The target is thioredoxin from the Terrabacteria group.

Target sequence: MIKYLKNEEDFLDLTAKGCVLVDFFAEWCGPCKIMGEILETVDADILKVNTDEFPNLAQKFGVMSIPTLILFKDGSETNKMIGLQSKEEILNFINK

Starting nanobody, numbered sequentially along the chain: QVQLQESGGGLVQSGGSLRLSCAASRNIDSFIYIGWYRQAPGNQRELVASIVDRTNTKYVDSVKGRFTISRDIAENTVYLQMNSLNPEDTAVYYCKGAALEGGRFAIYWGKGTQVTVSS

Folding the sequences together gives this model.
């Protein structure tokens, strides 16, 4: 299920439980659009964060390029994937 | 390692004008995205104006008709012309650029320049 972050305050609640894949993107970013299409085929809880709307949140997690995926497990950041990734790479990232 | 440096901020009276500059240390054409953001005390940083693909400009509603974003390739600089300033425009103004690097956009921020508008 894909959700878009609407308010910065909601981030903690939306990432607090289970596995949540967070996708940092921008509307003008071509590689981000390709990633978004791939993520529609991934069976996972996905939270999309627009870095133009939420620059402070992006800075908080050290997002210095887009697209960036961060996997949260029970509210804890695990690791990052930088740049465009294949579906297989994303599935391996989620299942480790 | 500063890729973007802002200047031109200062104190100005309500109704006045300022021009902010964002000087790039690399070819400004390498930035597919350049944006101006601002952050007032106690607030989140917000987008003010941007240029995508050298020509596609966007403005937030509160600055439309008053602010103009532009670029000068020869000077390697992006400008924000701010007219008809009011105290609500008081903030630190930041320049953001994004350059395509190997399948991703690398994001660069300047350190900011203070704009203070007195009543």
């Amino acid at each position: 299920m894909i959700k878009y972050l609407k308010n910065e305050e909601d981030f903690l609640d939306l990432t607090a439980k289970g596995c949540v894949l967070v996708d940092f993107f921008a509307e003008w970013c071509g590689p981000c659009k390709i990633m978004g299409e791939i993520l529609e085929t991934v069976d996972a809880d996905i939270l999309k964060v627009n870095t133009d709307e939420f620059p402070n949140l992006a800075q908080k997690f050290g997002v210095m390029s887009i697209p960036t995926l961060i996997l949260f497990k029970d509210g804890s950041e695990t690791n990052k994937m930088i740049g465009l990734q294949s579906k297989e790479e994303i599935l391996n990232f989620i299942n480790k | 390692q500063v890729q973007l440096q802002e200047s031109g901020g200062g104190l100005v009276q309500s109704g006045g004008s300022l021009r902010l500059s964002c000087a790039a240390s690399r070819n400004i054409d390498s930035f597919i995205y350049i944006g101006w953001y601002r952050q007032a005390p106690g607030n989140q940083r917000e987008l003010v104006a941007s240029i995508v693909d050298r020509t596609n400009t966007k403005y937030v509603d509160s600055v439309k008709g008053r602010f103009t974003i532009s670029r000068d390739i020869a000077e390697n600089t992006v400008y924000l012309q701010m007219n008809s300033l009011n105290p609500e425009d008081t903030a630190v103004y930041y320049c953001k650029g994004a350059a395509l690097e190997g399948g991703r956009f690398a994001i660069y921020w300047g350190k900011g320049t203070q704009v203070t508008v007195s009543s």

All structures and binding effects described here are computed rather than measured.

Owing to I107→V in the binder's CDR3, the complex is predicted to weaken sharply. In the starting design, which serves as the baseline, I107 lies against target M64, S65 and I66 and forms a backbone hydrogen bond with M64. The mutant cannot be placed reliably on the target, perhaps because the shorter valine underfills this site.

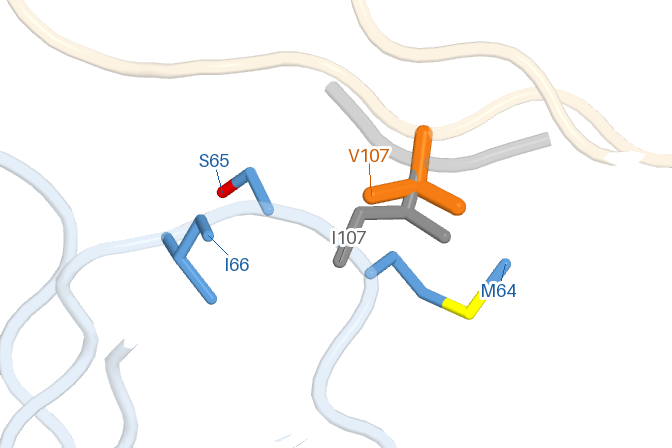
I107→V near target M64, S65 and I66, with the old side chain gray, the new one orange and target residues blue. Here and below, any dashes link polar atoms that lie close in one sampled model; a bond that most other predictions lack is treated as absent in the text.

Against the baseline, G103→K in CDR3 likely ties on binding. The glycine only grazes target P31, P67, G83 and L84, whereas lysine rests on L84 and forms a backbone hydrogen bond with it. These contacts bring no evident benefit, and glycine stays.

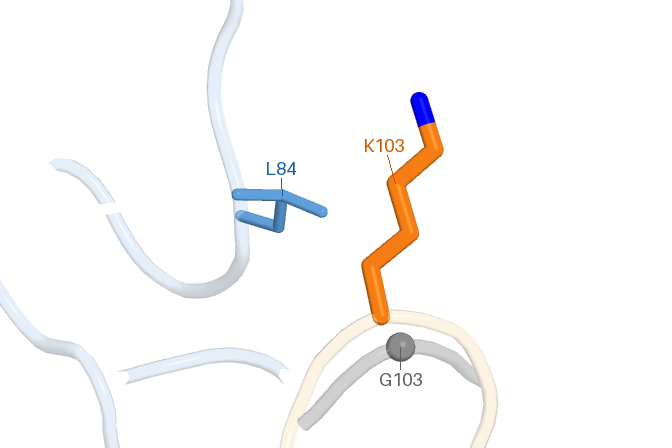
G103→K beside target L84.

My guess is that G103→D, at the same position, strengthens binding. Aspartate makes the same backbone bond to target L84 and also meets G83. Its binder neighbor R104 gains contact with target I82 and G83, while framework R45 leaves target P55. Since lysine also made the bond, the better seating of the loop is the likelier explanation. This mutant becomes the baseline.

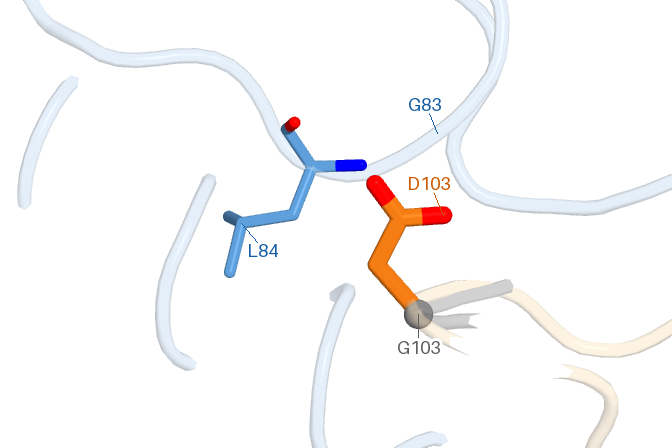
G103→D beside target G83 and L84.

The binder next receives K96→Y in CDR3, and the predicted outcome is a steep decline in binding. K96 forms a salt bridge with target D52, and the mutant has no dependable binding mode. A rigid, neutral ring may fit poorly where a flexible, charged chain lay. Lysine is kept.

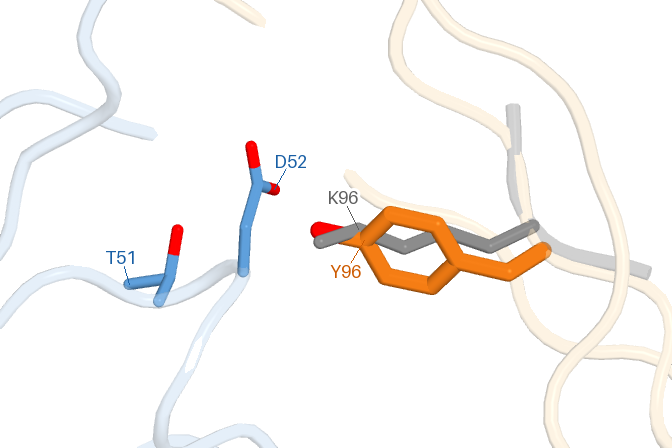
K96→Y near target T51 and D52.

The modelled effect of F105→L in CDR3 is reduced target engagement. Phenylalanine covers target W28, C29 and P31 and forms a backbone hydrogen bond with I66. Leucine keeps all of this except the P31 contact, and binder R104 also slips from target G83. The broad ring seems better suited to spanning this nonpolar patch, and it is retained.

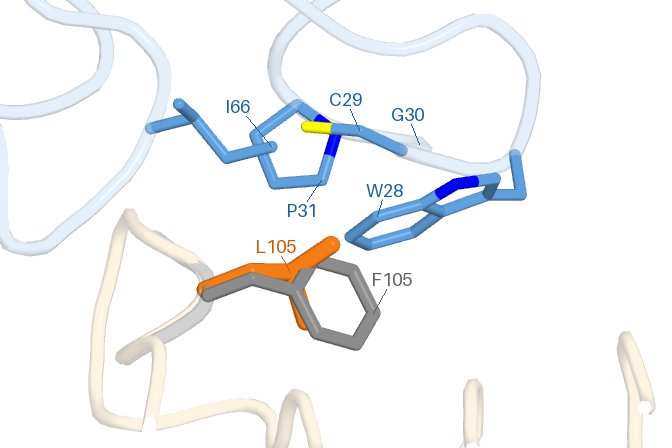
F105→L among target W28, C29, G30, P31 and I66.

According to the structural model, pairing Y33→A in CDR1 with F105→T decreases binding. Alanine still touches target W28 but loses the tyrosine's contact with D52. Threonine keeps W28 and the I66 bond while giving up C29 and P31. Binder L100 now reaches target P31, and R104 loses G83. Removing both rings plausibly leaves too little surface covered, though their shares cannot be separated. Neither replacement is adopted.

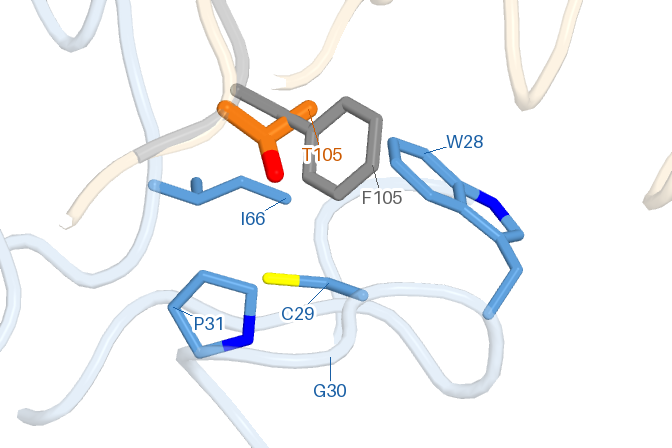
F105→T among target W28, C29, G30, P31 and I66.

With K96→M and I107→V together, the complex is expected to weaken greatly. Methionine cannot form the lysine's salt bridge to target D52, valine shortens the side chain facing M64 to I66, and no reliable arrangement emerges. Valine was already damaging alone, so this discarded mutant says little about methionine.

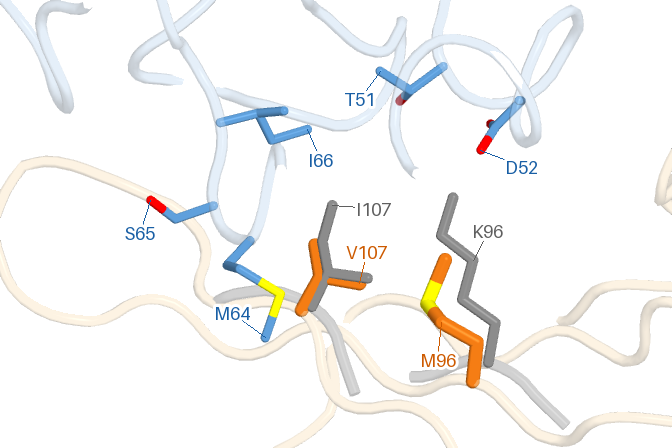
I107→V and K96→M near target T51, D52, M64, S65 and I66.

Relative to the baseline, Y33→H with K96→Y likely loses heavily on binding. The original residues engage target W28 and D52, but the mutant's placement is too uncertain to assign contacts. K96→Y alone had a similar result, so the smaller histidine ring cannot be judged. The baseline stands.

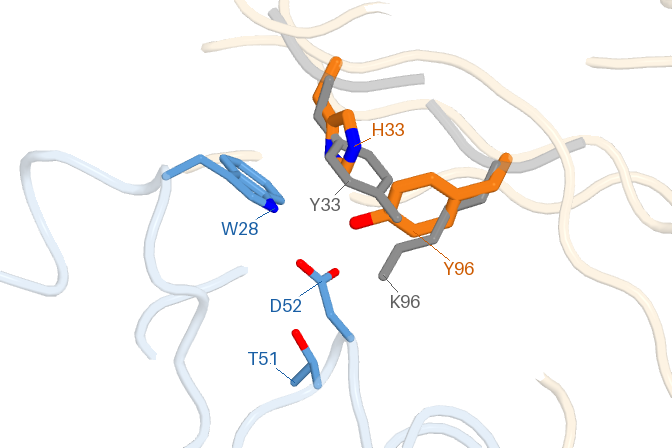
Y33→H and K96→Y near target W28, T51 and D52.

I expect that K96→D weakens binding. The salt bridge to target D52 disappears and the nanobody docks differently, with the new aspartate only brushing target L84. Repulsion between the two acidic residues may disfavor the original orientation. Lysine again remains.

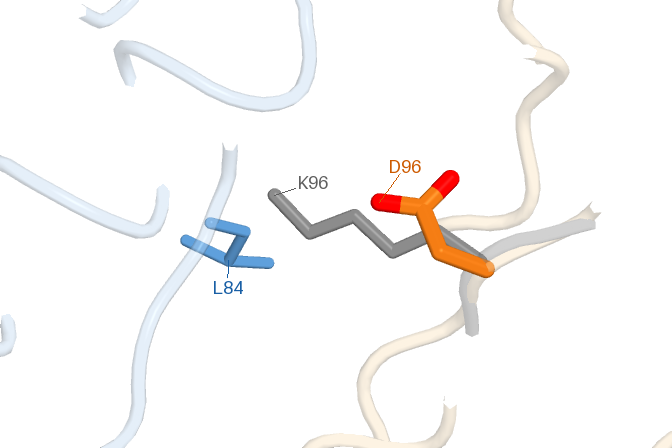
K96→D near target L84, with the old binder laid onto the new pose.

Another change is made to the binder, I107→P, and the computed outcome is a large decline in binding. Proline still touches target M64 but loses S65 and I66, and binder R104 loses target G83. The backbone bond to M64 also vanishes, as fits a residue with no amide hydrogen to donate. Proline is set aside.

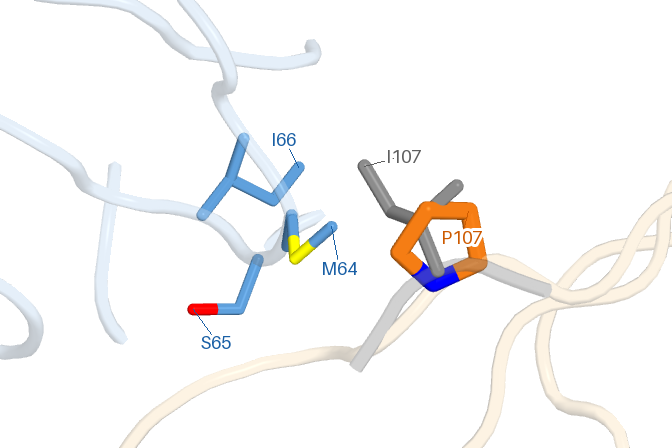
I107→P beside target M64, S65 and I66.

The joint effect of R104→Y and I107→L, both in CDR3, is a predicted improvement in engagement. Tyrosine keeps the arginine's contacts with target S65 and I82, though not G83, and leucine preserves the isoleucine's packing and backbone bond. Binder R45 regains target P55, while D103 loses G83. An aromatic ring may suit nonpolar I82, but the contacts offer no clear explanation, and neither replacement can be credited alone. Both enter the baseline.

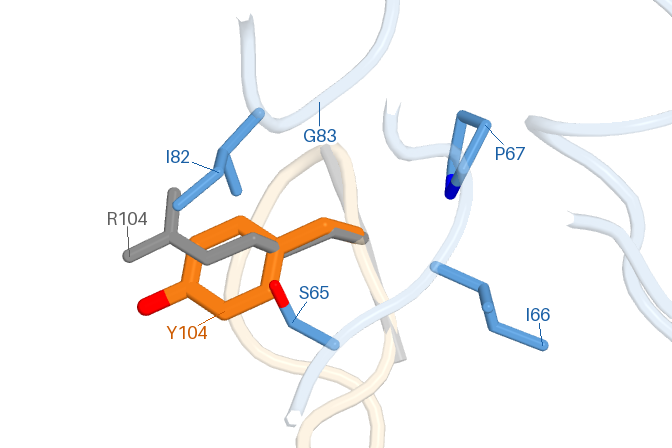
R104→Y among target S65, I66, P67, I82 and G83.

In the structural model, A98→I with D103→P, again both in CDR3, greatly decreases binding. A98 sits against target W28, and D103 rests on L84 and bonds to its backbone. The mutant yields no trustworthy complex. Isoleucine could crowd the tryptophan, or proline could distort the loop, and neither is carried forward.

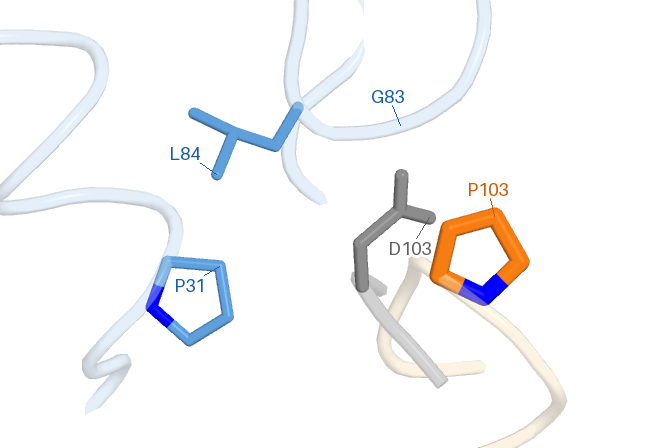
D103→P near target P31, G83 and L84.

Owing to Y33→V and L107→D, the complex is predicted to weaken severely. Valine removes the ring facing target W28, while aspartate puts a charge where leucine met M64, S65 and I66. No convincing docking results. Burying that charge is probably costly, although valine may contribute, and the pair is dropped.

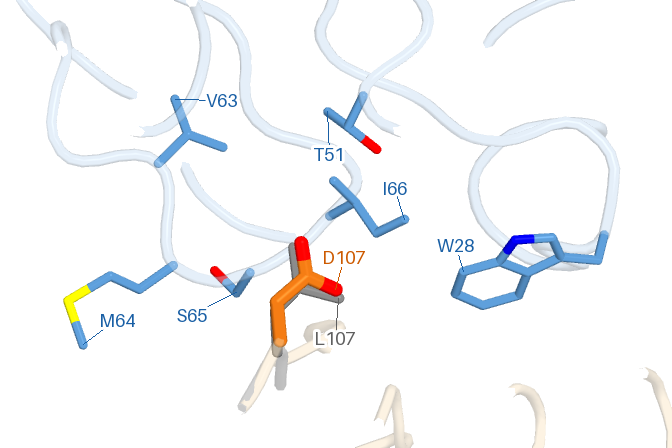
L107→D near target W28 and V63 to I66, with the mutant laid onto the earlier design's pose.

Against the baseline, Y33→I with A106→T in CDR3 likely loses on binding. Isoleucine still meets target W28, and threonine, like alanine, only skims M64 and S65. Elsewhere, binder Y37 loses its packing against target P55, binder V52 leaves W28, and L107 trades S65 for W28. The interface appears to shift unfavorably, with the responsible replacement unresolved, and neither is kept.

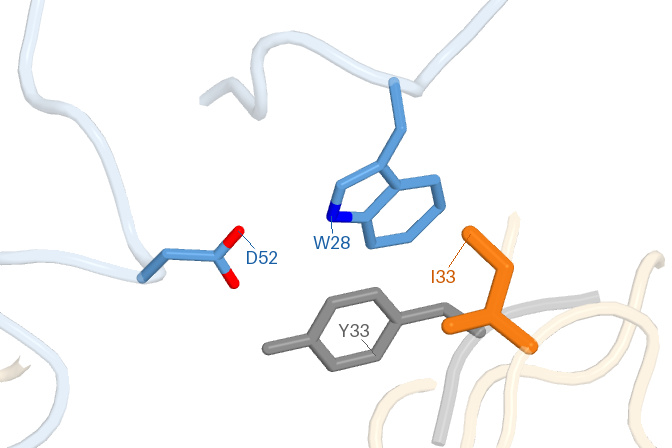
Y33→I near target W28 and D52.

My expectation is that L107→N weakens binding drastically. Leucine's packing and backbone bond along target M64 to I66 give way to an uncertain placement. Asparagine is close to leucine in size but polar, which suggests that this site needs hydrophobic character as well as bulk. Leucine stays.

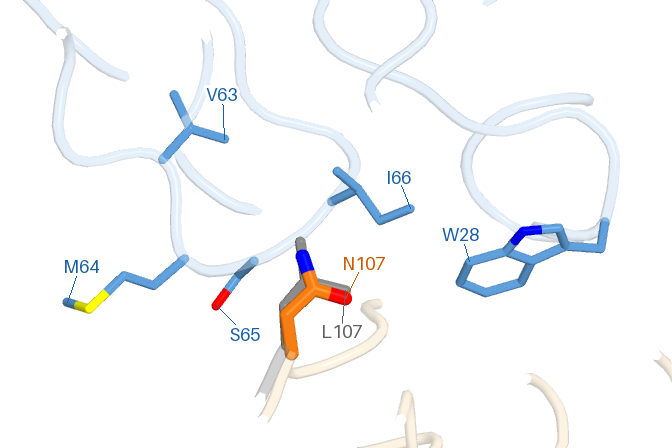
L107→N near target W28 and V63 to I66.

The binder then receives Y33→W, and the predicted outcome for binding is an improvement. Like tyrosine, tryptophan lies against target W28, and its larger ring may cover it more fully. Binder Y104 gains target G83. Meanwhile R45 leaves target P55, and both Y37's hydrogen bond and K96's salt bridge to target D52 are lost. The bridge therefore seems dispensable here, and the earlier losses at position 96 may reflect fit as well as charge. This mutant becomes the baseline.

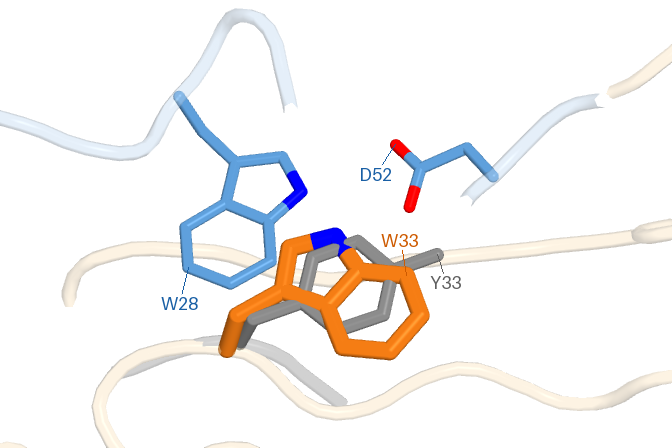
Y33→W near target W28 and D52.

The computed effect of D103→Q is engagement comparable to the baseline. Glutamine keeps both the packing against target L84 and the backbone bond to it, so a negative charge appears unnecessary in this setting. Aspartate is retained.

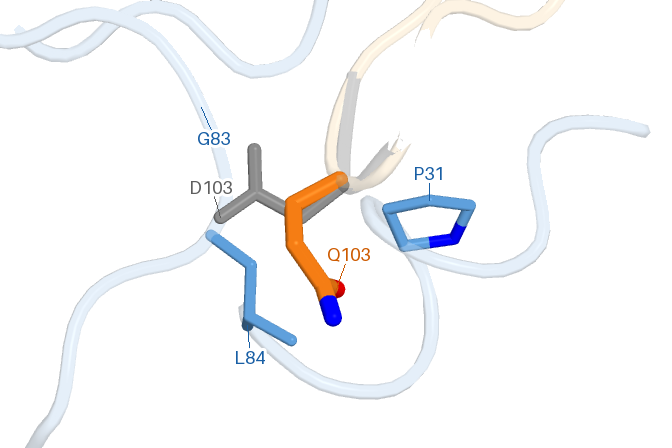
D103→Q near target P31, G83 and L84.

According to the model, L107→M leaves binding essentially unaffected. Methionine preserves the backbone bond to target M64 and the packing along M64 to I66, and extends to V63, while binder Y104 loses target G83. A long hydrophobic side chain seems to serve as well as leucine, which remains.

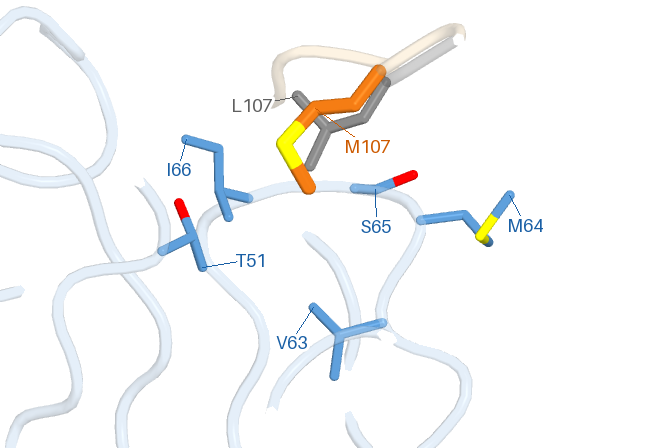
L107→M among target T51 and V63 to I66.

The best design carries Y33→W, G103→D, R104→Y and I107→L. It has a confidently modelled interface and is predicted to bind far better than the starting nanobody.

Final sequence: QVQLQESGGGLVQSGGSLRLSCAASRNIDSFIWIGWYRQAPGNQRELVASIVDRTNTKYVDSVKGRFTISRDIAENTVYLQMNSLNPEDTAVYYCKGAALEGDYFALYWGKGTQVTVSS

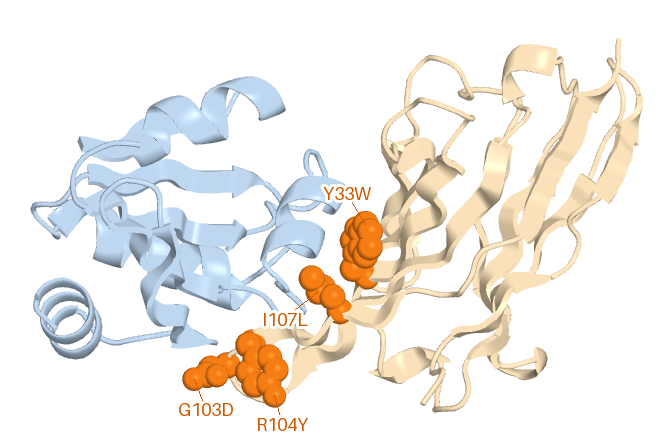
The whole final complex, with the target pale blue, the binder pale orange and side chains that differ from the start as orange spheres.

For this target, the predictions favor a CDR3 that makes backbone hydrogen bonds from positions 103, 105 and 107 to target L84, I66 and M64, respectively, supported by nonpolar packing. Binder position 107 does best with leucine, methionine or isoleucine, and poorly with short or polar residues or proline. Target W28 favors large aromatic partners, namely tryptophan at binder position 33 and phenylalanine at 105, which also reaches target C29 and P31. Aspartate or glutamine suits binder position 103, and tyrosine at 104 fits against target S65, I82 and G83, although its benefit was never isolated.

The binder's framework completes the modelled interface, with Y37 and W109 on target P55, Q44 hydrogen-bonded to N56, and L47 against D52. In the final model, Y37 also bonds to the backbone of D52. The predictions favor keeping binder K96 over tyrosine or aspartate, even without its salt bridge. They also argue, less firmly, against smaller residues at position 33 and against combining a bulkier residue at 98 with proline at 103.